Q: The target is the archaeal cation transport regulator ChaB, or possibly one domain of it: MPWNSTEDLPEDIRTNLPSKAQEIFLNAFNSAWTGPCKDKASERDPCAFQRAWDAVKNLYRQEGDNWVSKDSITACPVSYS

The starting nanobody is: QVQLVESGGGLVQAGGSLRLSCAASRRSVSDYSMAWFRQAPGKEREFVAKIKKRSDTTTYGDSVKGRFTISRDKGKNTVYLQMDSLKPEDTAVYYCAASSLNLTSNYLYLFEYWGQGTQVTVSS

Folding the sequences together gives this model.
């Protein structure tokens, strides 16, 4: 079932992901559930959840117990003289 | 990212035993809550067992309590599901799953990594 906002996401998701990752999870789940996963019968939810996690993994990575944005990760310093 | 490969599925007679393995690579199984789920044809995927990350705490679905045991072998980076007293109702595809999250529940949407599944068939 699609969610209307990140406040409607399950508590374990809301307490474990950064706010922006929650938005990505929500939007990807809703998009998948109403689109490519809609005709999957008992696999509809697993299909949509996997696509939501794929979207999060695309933009975030695990760092210990935390999920951190790949965009906020500083590249290795390059020295310029 | 952790990668998971299940093995050990097959055909077994009712009352028999089978041990499933979930071999992990790229990351330690101790850093994840590791779980088994199963899905019989036409049914929703259901929680079977979980071993909590960095802990020996285990949780079982009601239909398998007392018959199934989940365990972790850090040296082999593998999680096992020992299935005893098997019944035809245990026939399903069994999936290994992993979650990096600090979990308070066992819903399938909490697991971000999944294996491809292994078939277990219990004949009467």
């Amino acid at each position: 079932m699609p969610w209307n906002s990140t406040e409607d996401l399950p508590e374990d998701i809301r307490t474990n992901l950064p706010s922006k990752a929650q938005e990505i999870f929500l939007n990807a789940f809703n998009s998948a559930w109403t689109g490519p996963c809609k005709d999957k019968a008992s696999e509809r939810d697993p299909c949509a959840f996997q696509r939501a996690w794929d979207a999060v993994k695309n933009l975030y990575r695990q760092e210990g117990d935390n999920w951190v944005s790949k965009d906020s990760i500083t590249a290795c310093p390059v020295s310029y003289s | 990212q952790v990668q998971l490969v299940e093995s050990g599925g097959g055909l077994v007679q009712a009352g028999g035993s089978l041990r499933l393995s979930c071999a992990a690579s790229r990351r330690s199984v101790s850093d994840y809550s590791m779980a088994w789920f199963r899905q019989a044809p036409g049914k929703e995927r259901e929680f079977v067992a979980k071993i909590k990350k960095r802990s020996d705490t285990t949780t079982y679905g009601d239909s398998v309590k007392g018959r199934f045991t989940i365990s972790r072998d850090k040296g082999k980076n593998t999680v096992y599901l020992q299935m005893d007293s098997l019944k035809p109702e245990d026939t399903a595809v069994y999936y290994c799953a992993a979650s990096s999250l600090n979990l308070t529940s066992n819903y399938l949407y909490l697991f971000e990594y999944w294996g491809q599944g292994t078939q277990v068939t219990v004949s009467s």

Where do they meet?

A: Everything here, structure or outcome, is predicted rather than measured. The binder's CDR3 lies against target helix residues including I13, F49, W53 and K57, and reaches strand residues Q62 and W67. CDR1 also meets target Q62, CDR2 pairs with target D65, and the framework sits around target S42. Numbering is sequential along each chain, not by an antibody scheme.

Q: Binder L101, in CDR3, rests against target N16 and W53. What does L101->W do?

A: It outperforms the start in silico and becomes the current lead. Tryptophan keeps both partners, adds target I13, L17, D65 and W67, and hydrogen-bonds to D65's backbone. Filling this pocket probably outweighs the hydrogen bonds lost by binder N102 and T104.

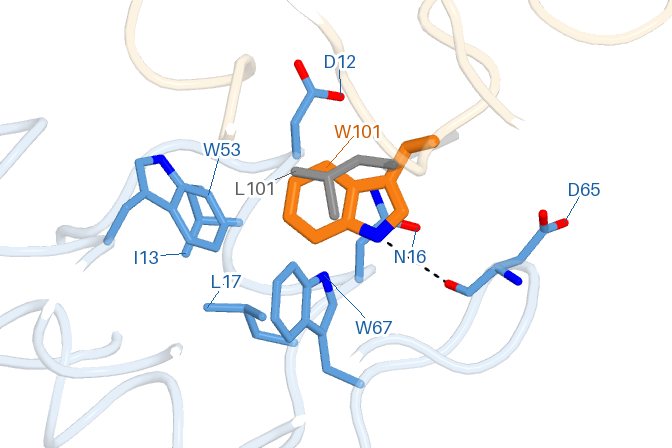
L101->W among target I13, N16, W53 and W67, with the old side chain gray, the new orange and target residues blue. These views use one predicted model apiece and draw its polar contacts as dashes; the text follows the consensus of the predictions, so the two can differ.

Q: In CDR3, S100 contacts target Q62 and W67, while Y109 nestles against target P10, I13 and F49 and makes a backbone hydrogen bond to W53. What about S100->Q/Y109->V?

A: This candidate scores far below the lead. Glutamine trades the bond to target W67 for bonds to Q62 and G64; valine keeps tyrosine's partners and adds target F25. Losing the ring may matter, but neither replacement is isolated.

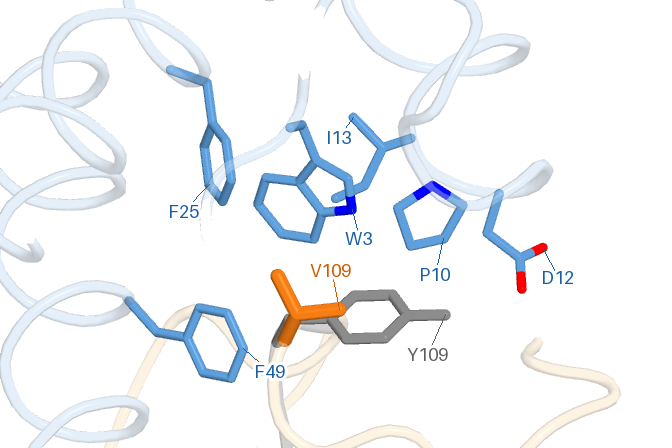
Y109->V with target P10, I13, F25 and F49.

Q: CDR3's E112 lies against target W53 and W67, hydrogen-bonding to W67 and, through its backbone, to K57. And E112->D?

A: Predicted affinity is much lower, with no reliable pose. Aspartate keeps the charge but is one carbon shorter, so reach may matter.

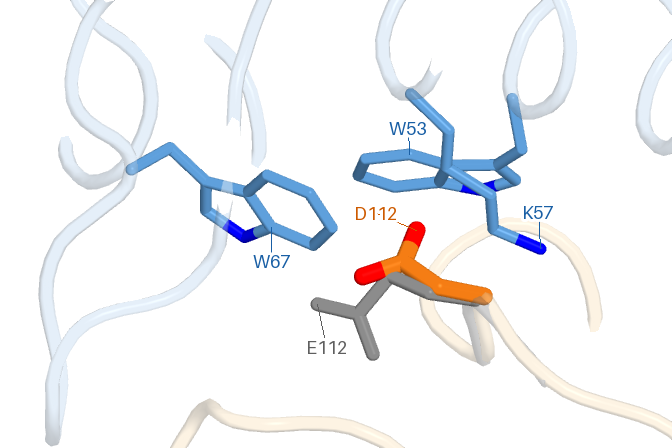
E112->D overlaid on the earlier pose, with target W53, K57 and W67.

Q: How does Y109->P fare, replacing the ring beside target P10, I13 and F49?

A: It underperforms badly in silico, and its placement is uncertain. Proline removes the aromatic surface and restricts the backbone, possibly distorting the loop.

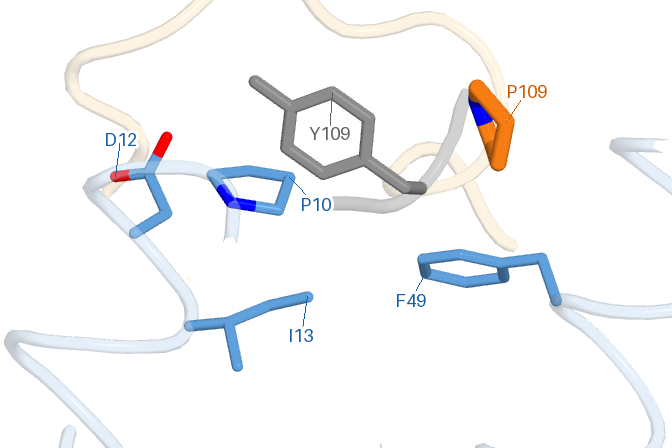
Y109->P near target P10, I13 and F49.

Q: And Y109->W, against that same patch?

A: It comes out behind in the prediction. Tryptophan retains tyrosine's contacts, and binder Q1 gains one with target K57, so contacts alone don't explain it. The larger ring may fit less comfortably.

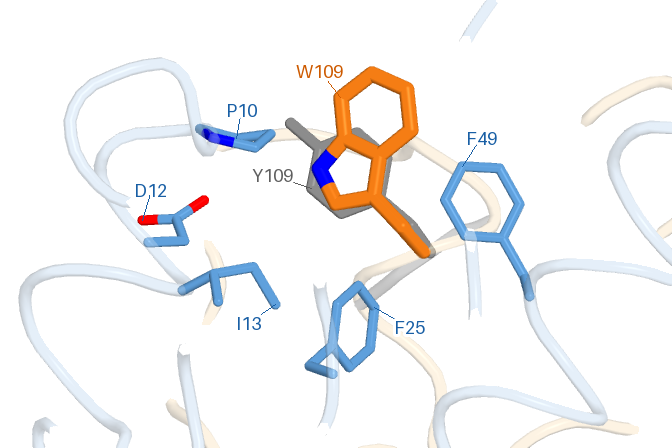
Y109->W beside target P10, I13, F25 and F49.

Q: S55, in CDR2, has no lasting contact with the target. What happens with S55->G?

A: It is predicted to strengthen binding and joins W101 in the current lead. Glycine has no stable contact either; elsewhere, binder Q1 meets target K57 and binder R45 loses its salt bridge to target E43. These changes offer no clear explanation, though glycine might ease the loop's turn.

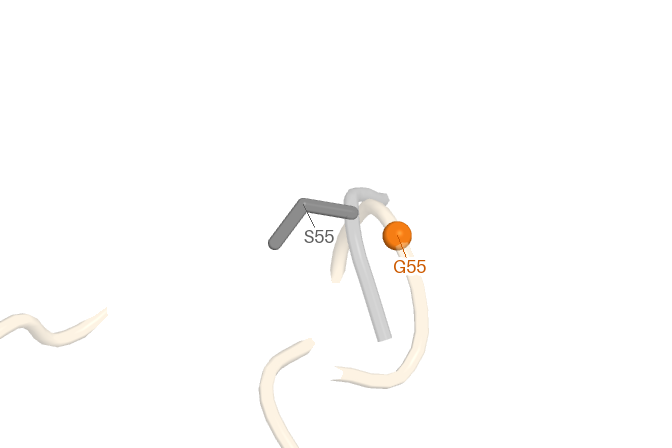
S55->G, with no target residue close enough to draw.

Q: CDR2's K52 also lacks a steady partner. What about K52->R?

A: It scores about level with the lead, so lysine stays. Arginine keeps the charge and likewise finds no partner.

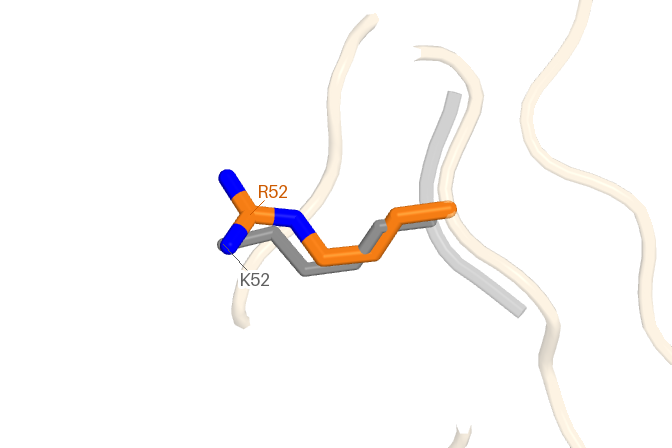
K52->R, with no target residue within drawing range.

Q: With G55 present, binder E112 still touches target W53, K57 and W67. What does E112->D do now?

A: It falls far behind in the prediction, again without a dependable pose. The shorter side chain seems unsuitable in either background.

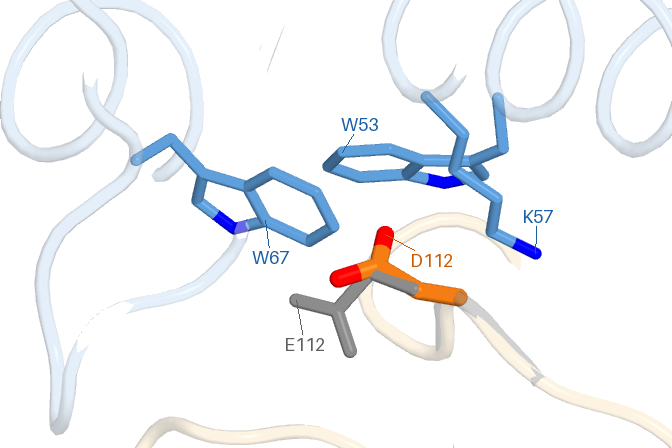
E112->D laid onto the earlier pose, beside target W53, K57 and W67.

Q: What if Y109->H changes the ring facing target P10, I13 and F49?

A: Predicted affinity is lower. The same contacts persist, but a smaller, more polar ring probably covers this hydrophobic patch less well.

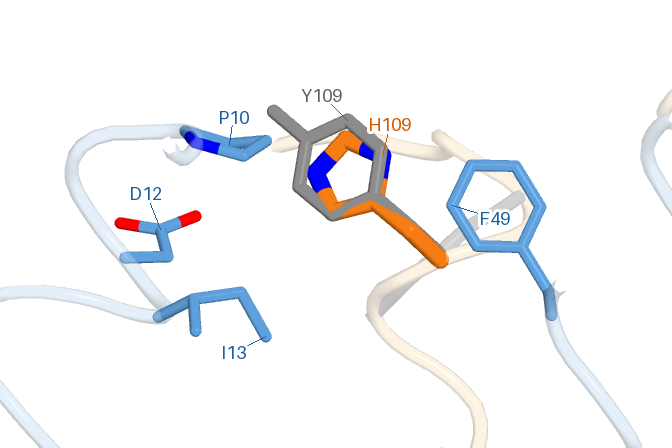
Y109->H with target P10, I13 and F49.

Q: And E112->Y, where glutamate lies along target W53 and W67?

A: That scores far below the lead, with no trustworthy placement. Tyrosine adds bulk and removes the charge. Together with aspartate, it suggests a need for glutamate's particular length and shape.

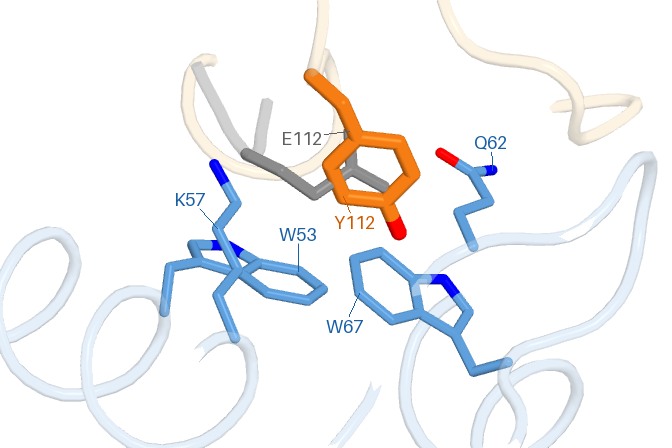
E112->Y near target W53, K57, Q62 and W67.

Q: CDR1's Y32 touches and hydrogen-bonds to target Q62, while binder Y109 covers the hydrophobic patch. What about Y32->G/Y109->R?

A: The pair is predicted to weaken binding greatly, and no clear pose emerges. Two rings disappear and a charge arrives at a nonpolar site; either replacement could be responsible.

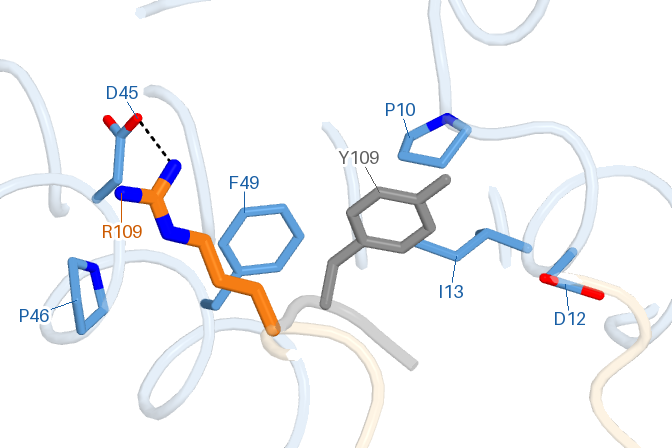
Y109->R near target P10, I13, D45 and F49.

Q: What does Y109->D do at target P10, I13 and F49?

A: It underperforms heavily in silico, leaving the pose uncertain. A short acid probably covers the patch poorly, and nearby target D12 may repel it.

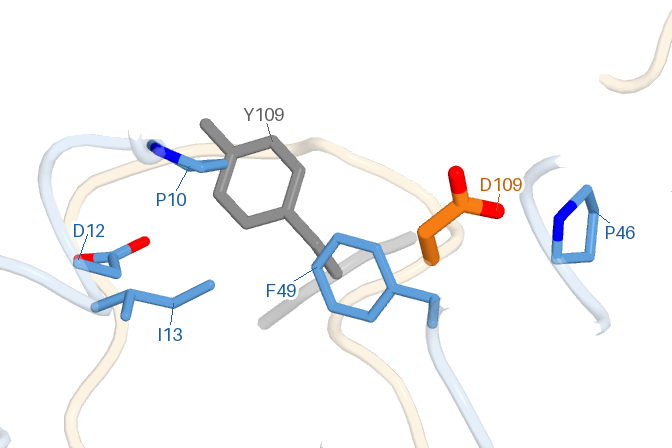
Y109->D with target P10, D12, I13 and F49.

Q: Binder W101 occupies the pocket lined by target I13, L17, W53 and W67. How about W101->N?

A: Predicted affinity is far lower. Asparagine touches target N16 and W53 and hydrogen-bonds to W67, while binder Y32 loses target Q62. New polar contacts elsewhere apparently cannot make up for an underfilled pocket.

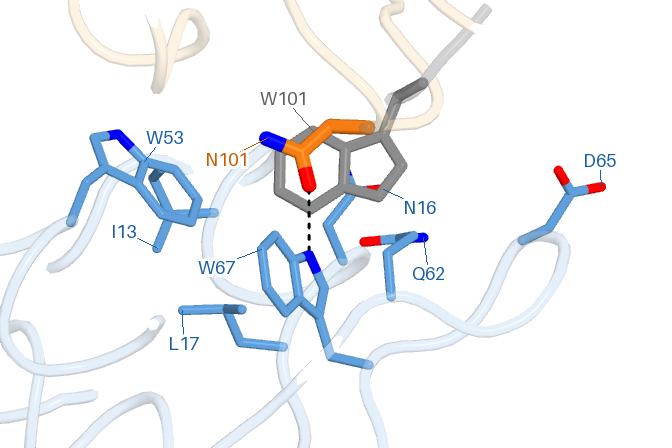
W101->N among target I13, N16, W53 and W67.

Q: In CDR3, L110 touches target D12, and Y113 leans on target K57 and hydrogen-bonds to Q62. What does L110->I/Y113->T give?

A: It comes out ahead in the prediction and becomes the current lead. Isoleucine stays against target D12, now joined by binder L103, and threonine hydrogen-bonds to target K57. A small hydroxyl side chain may suit that lysine, but the credit cannot be divided.

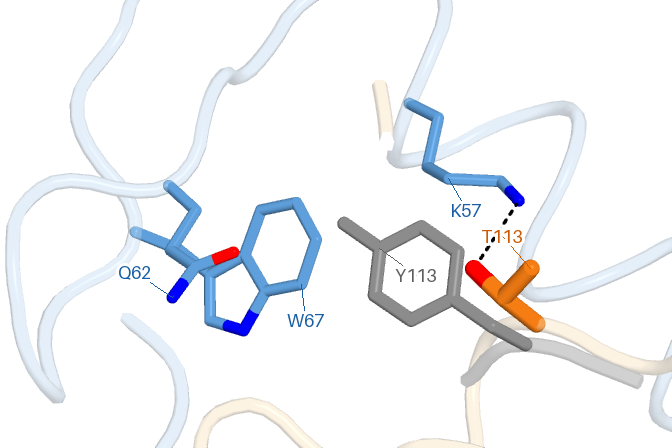
Y113->T beside target K57, Q62 and W67.

Q: CDR3's F111 only grazes target W53. And F111->M?

A: It scores far below the lead. Methionine makes similarly slight contact, so the interface doesn't explain this. Phenylalanine may support the loop from within.

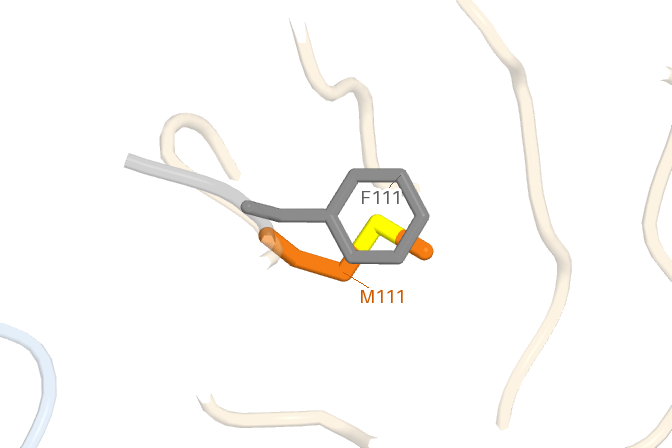
F111->M, with no target residue near enough to show.

Q: CDR3's Y107 just brushes target D12. What about Y107->F?

A: The prediction is essentially unchanged, and tyrosine stays. Phenylalanine brushes the same residue, suggesting the hydroxyl contributes little.

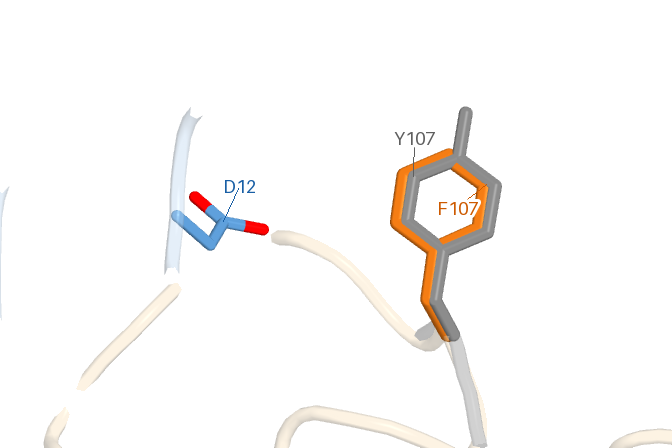
Y107->F beside target D12.

Q: CDR3's L108 rests on target P46, and binder T113 bonds to target K57. How does L108->F/T113->I do?

A: It is predicted to weaken binding sharply. Phenylalanine spreads across target D45, P46 and F49, but isoleucine loses the hydrogen bond. Binder Y32 also loses target Q62, and binder Q39 its bond to target S42. Added bulk, the missing hydroxyl or both could be responsible.

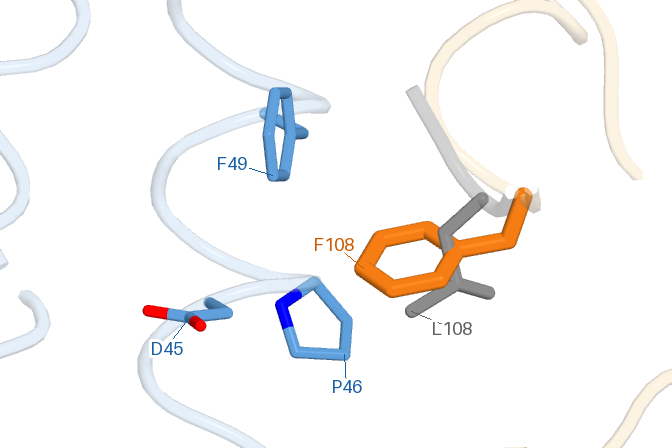
L108->F with target D45, P46 and F49.

Q: With binder W101 in its pocket and Y109 on its hydrophobic patch, what follows from W101->A/Y109->K?

A: The candidate comes out far behind in the prediction, and the pose moves. Alanine touches only target W53, while lysine leaves the patch for a salt bridge with target D45. Losing both aromatic anchors probably costs more than that bridge returns.

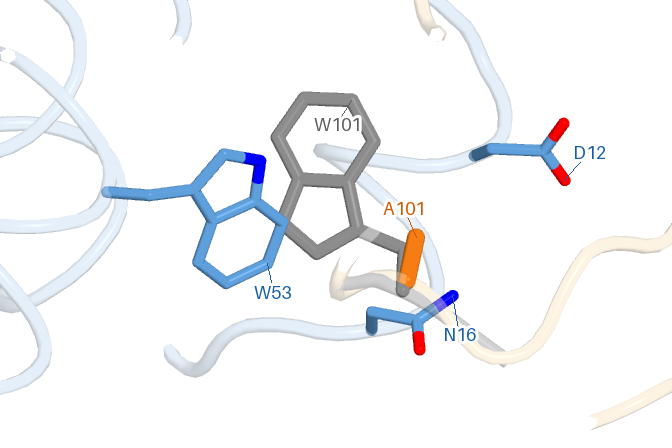
W101->A with target D12, N16 and W53, the old binder laid onto the new pose.

Q: Which design stands highest overall?

A: The one carrying S55->G/L101->W/L110->I/Y113->T. It scores far above the start and has a confidently predicted interface: QVQLVESGGGLVQAGGSLRLSCAASRRSVSDYSMAWFRQAPGKEREFVAKIKKRGDTTTYGDSVKGRFTISRDKGKNTVYLQMDSLKPEDTAVYYCAASSWNLTSNYLYIFETWGQGTQVTVSS

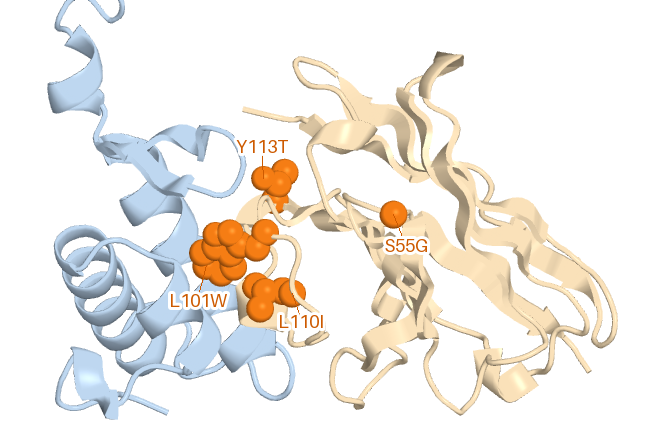
The final complex, target pale blue and binder pale orange, with side chains that differ from the start as orange spheres.

Q: What does this target want from a binder?

A: The predictions favor three CDR3 anchors. Tryptophan at 101 fills the pocket around target I13, L17, W53 and W67. Tyrosine at 109 covers target P10, I13 and F49, where other aromatic rings cost less than proline or aspartate but still fall short. Glutamate at 112 lies along target W53 and W67.

Around these, they favor glycine at binder position 55, phenylalanine at 111, and isoleucine at 110 together with threonine at 113. The best design also keeps binder Y32 on target Q62 and salt bridges from binder K53 and R54 to target D65, though no candidate isolates their value.

They disfavor shrinking the binder's side chain at 101, putting charge or proline at 109, and using aspartate or tyrosine at 112. Residues with little target contact need care too, since binder positions 55 and 111 both move predicted affinity.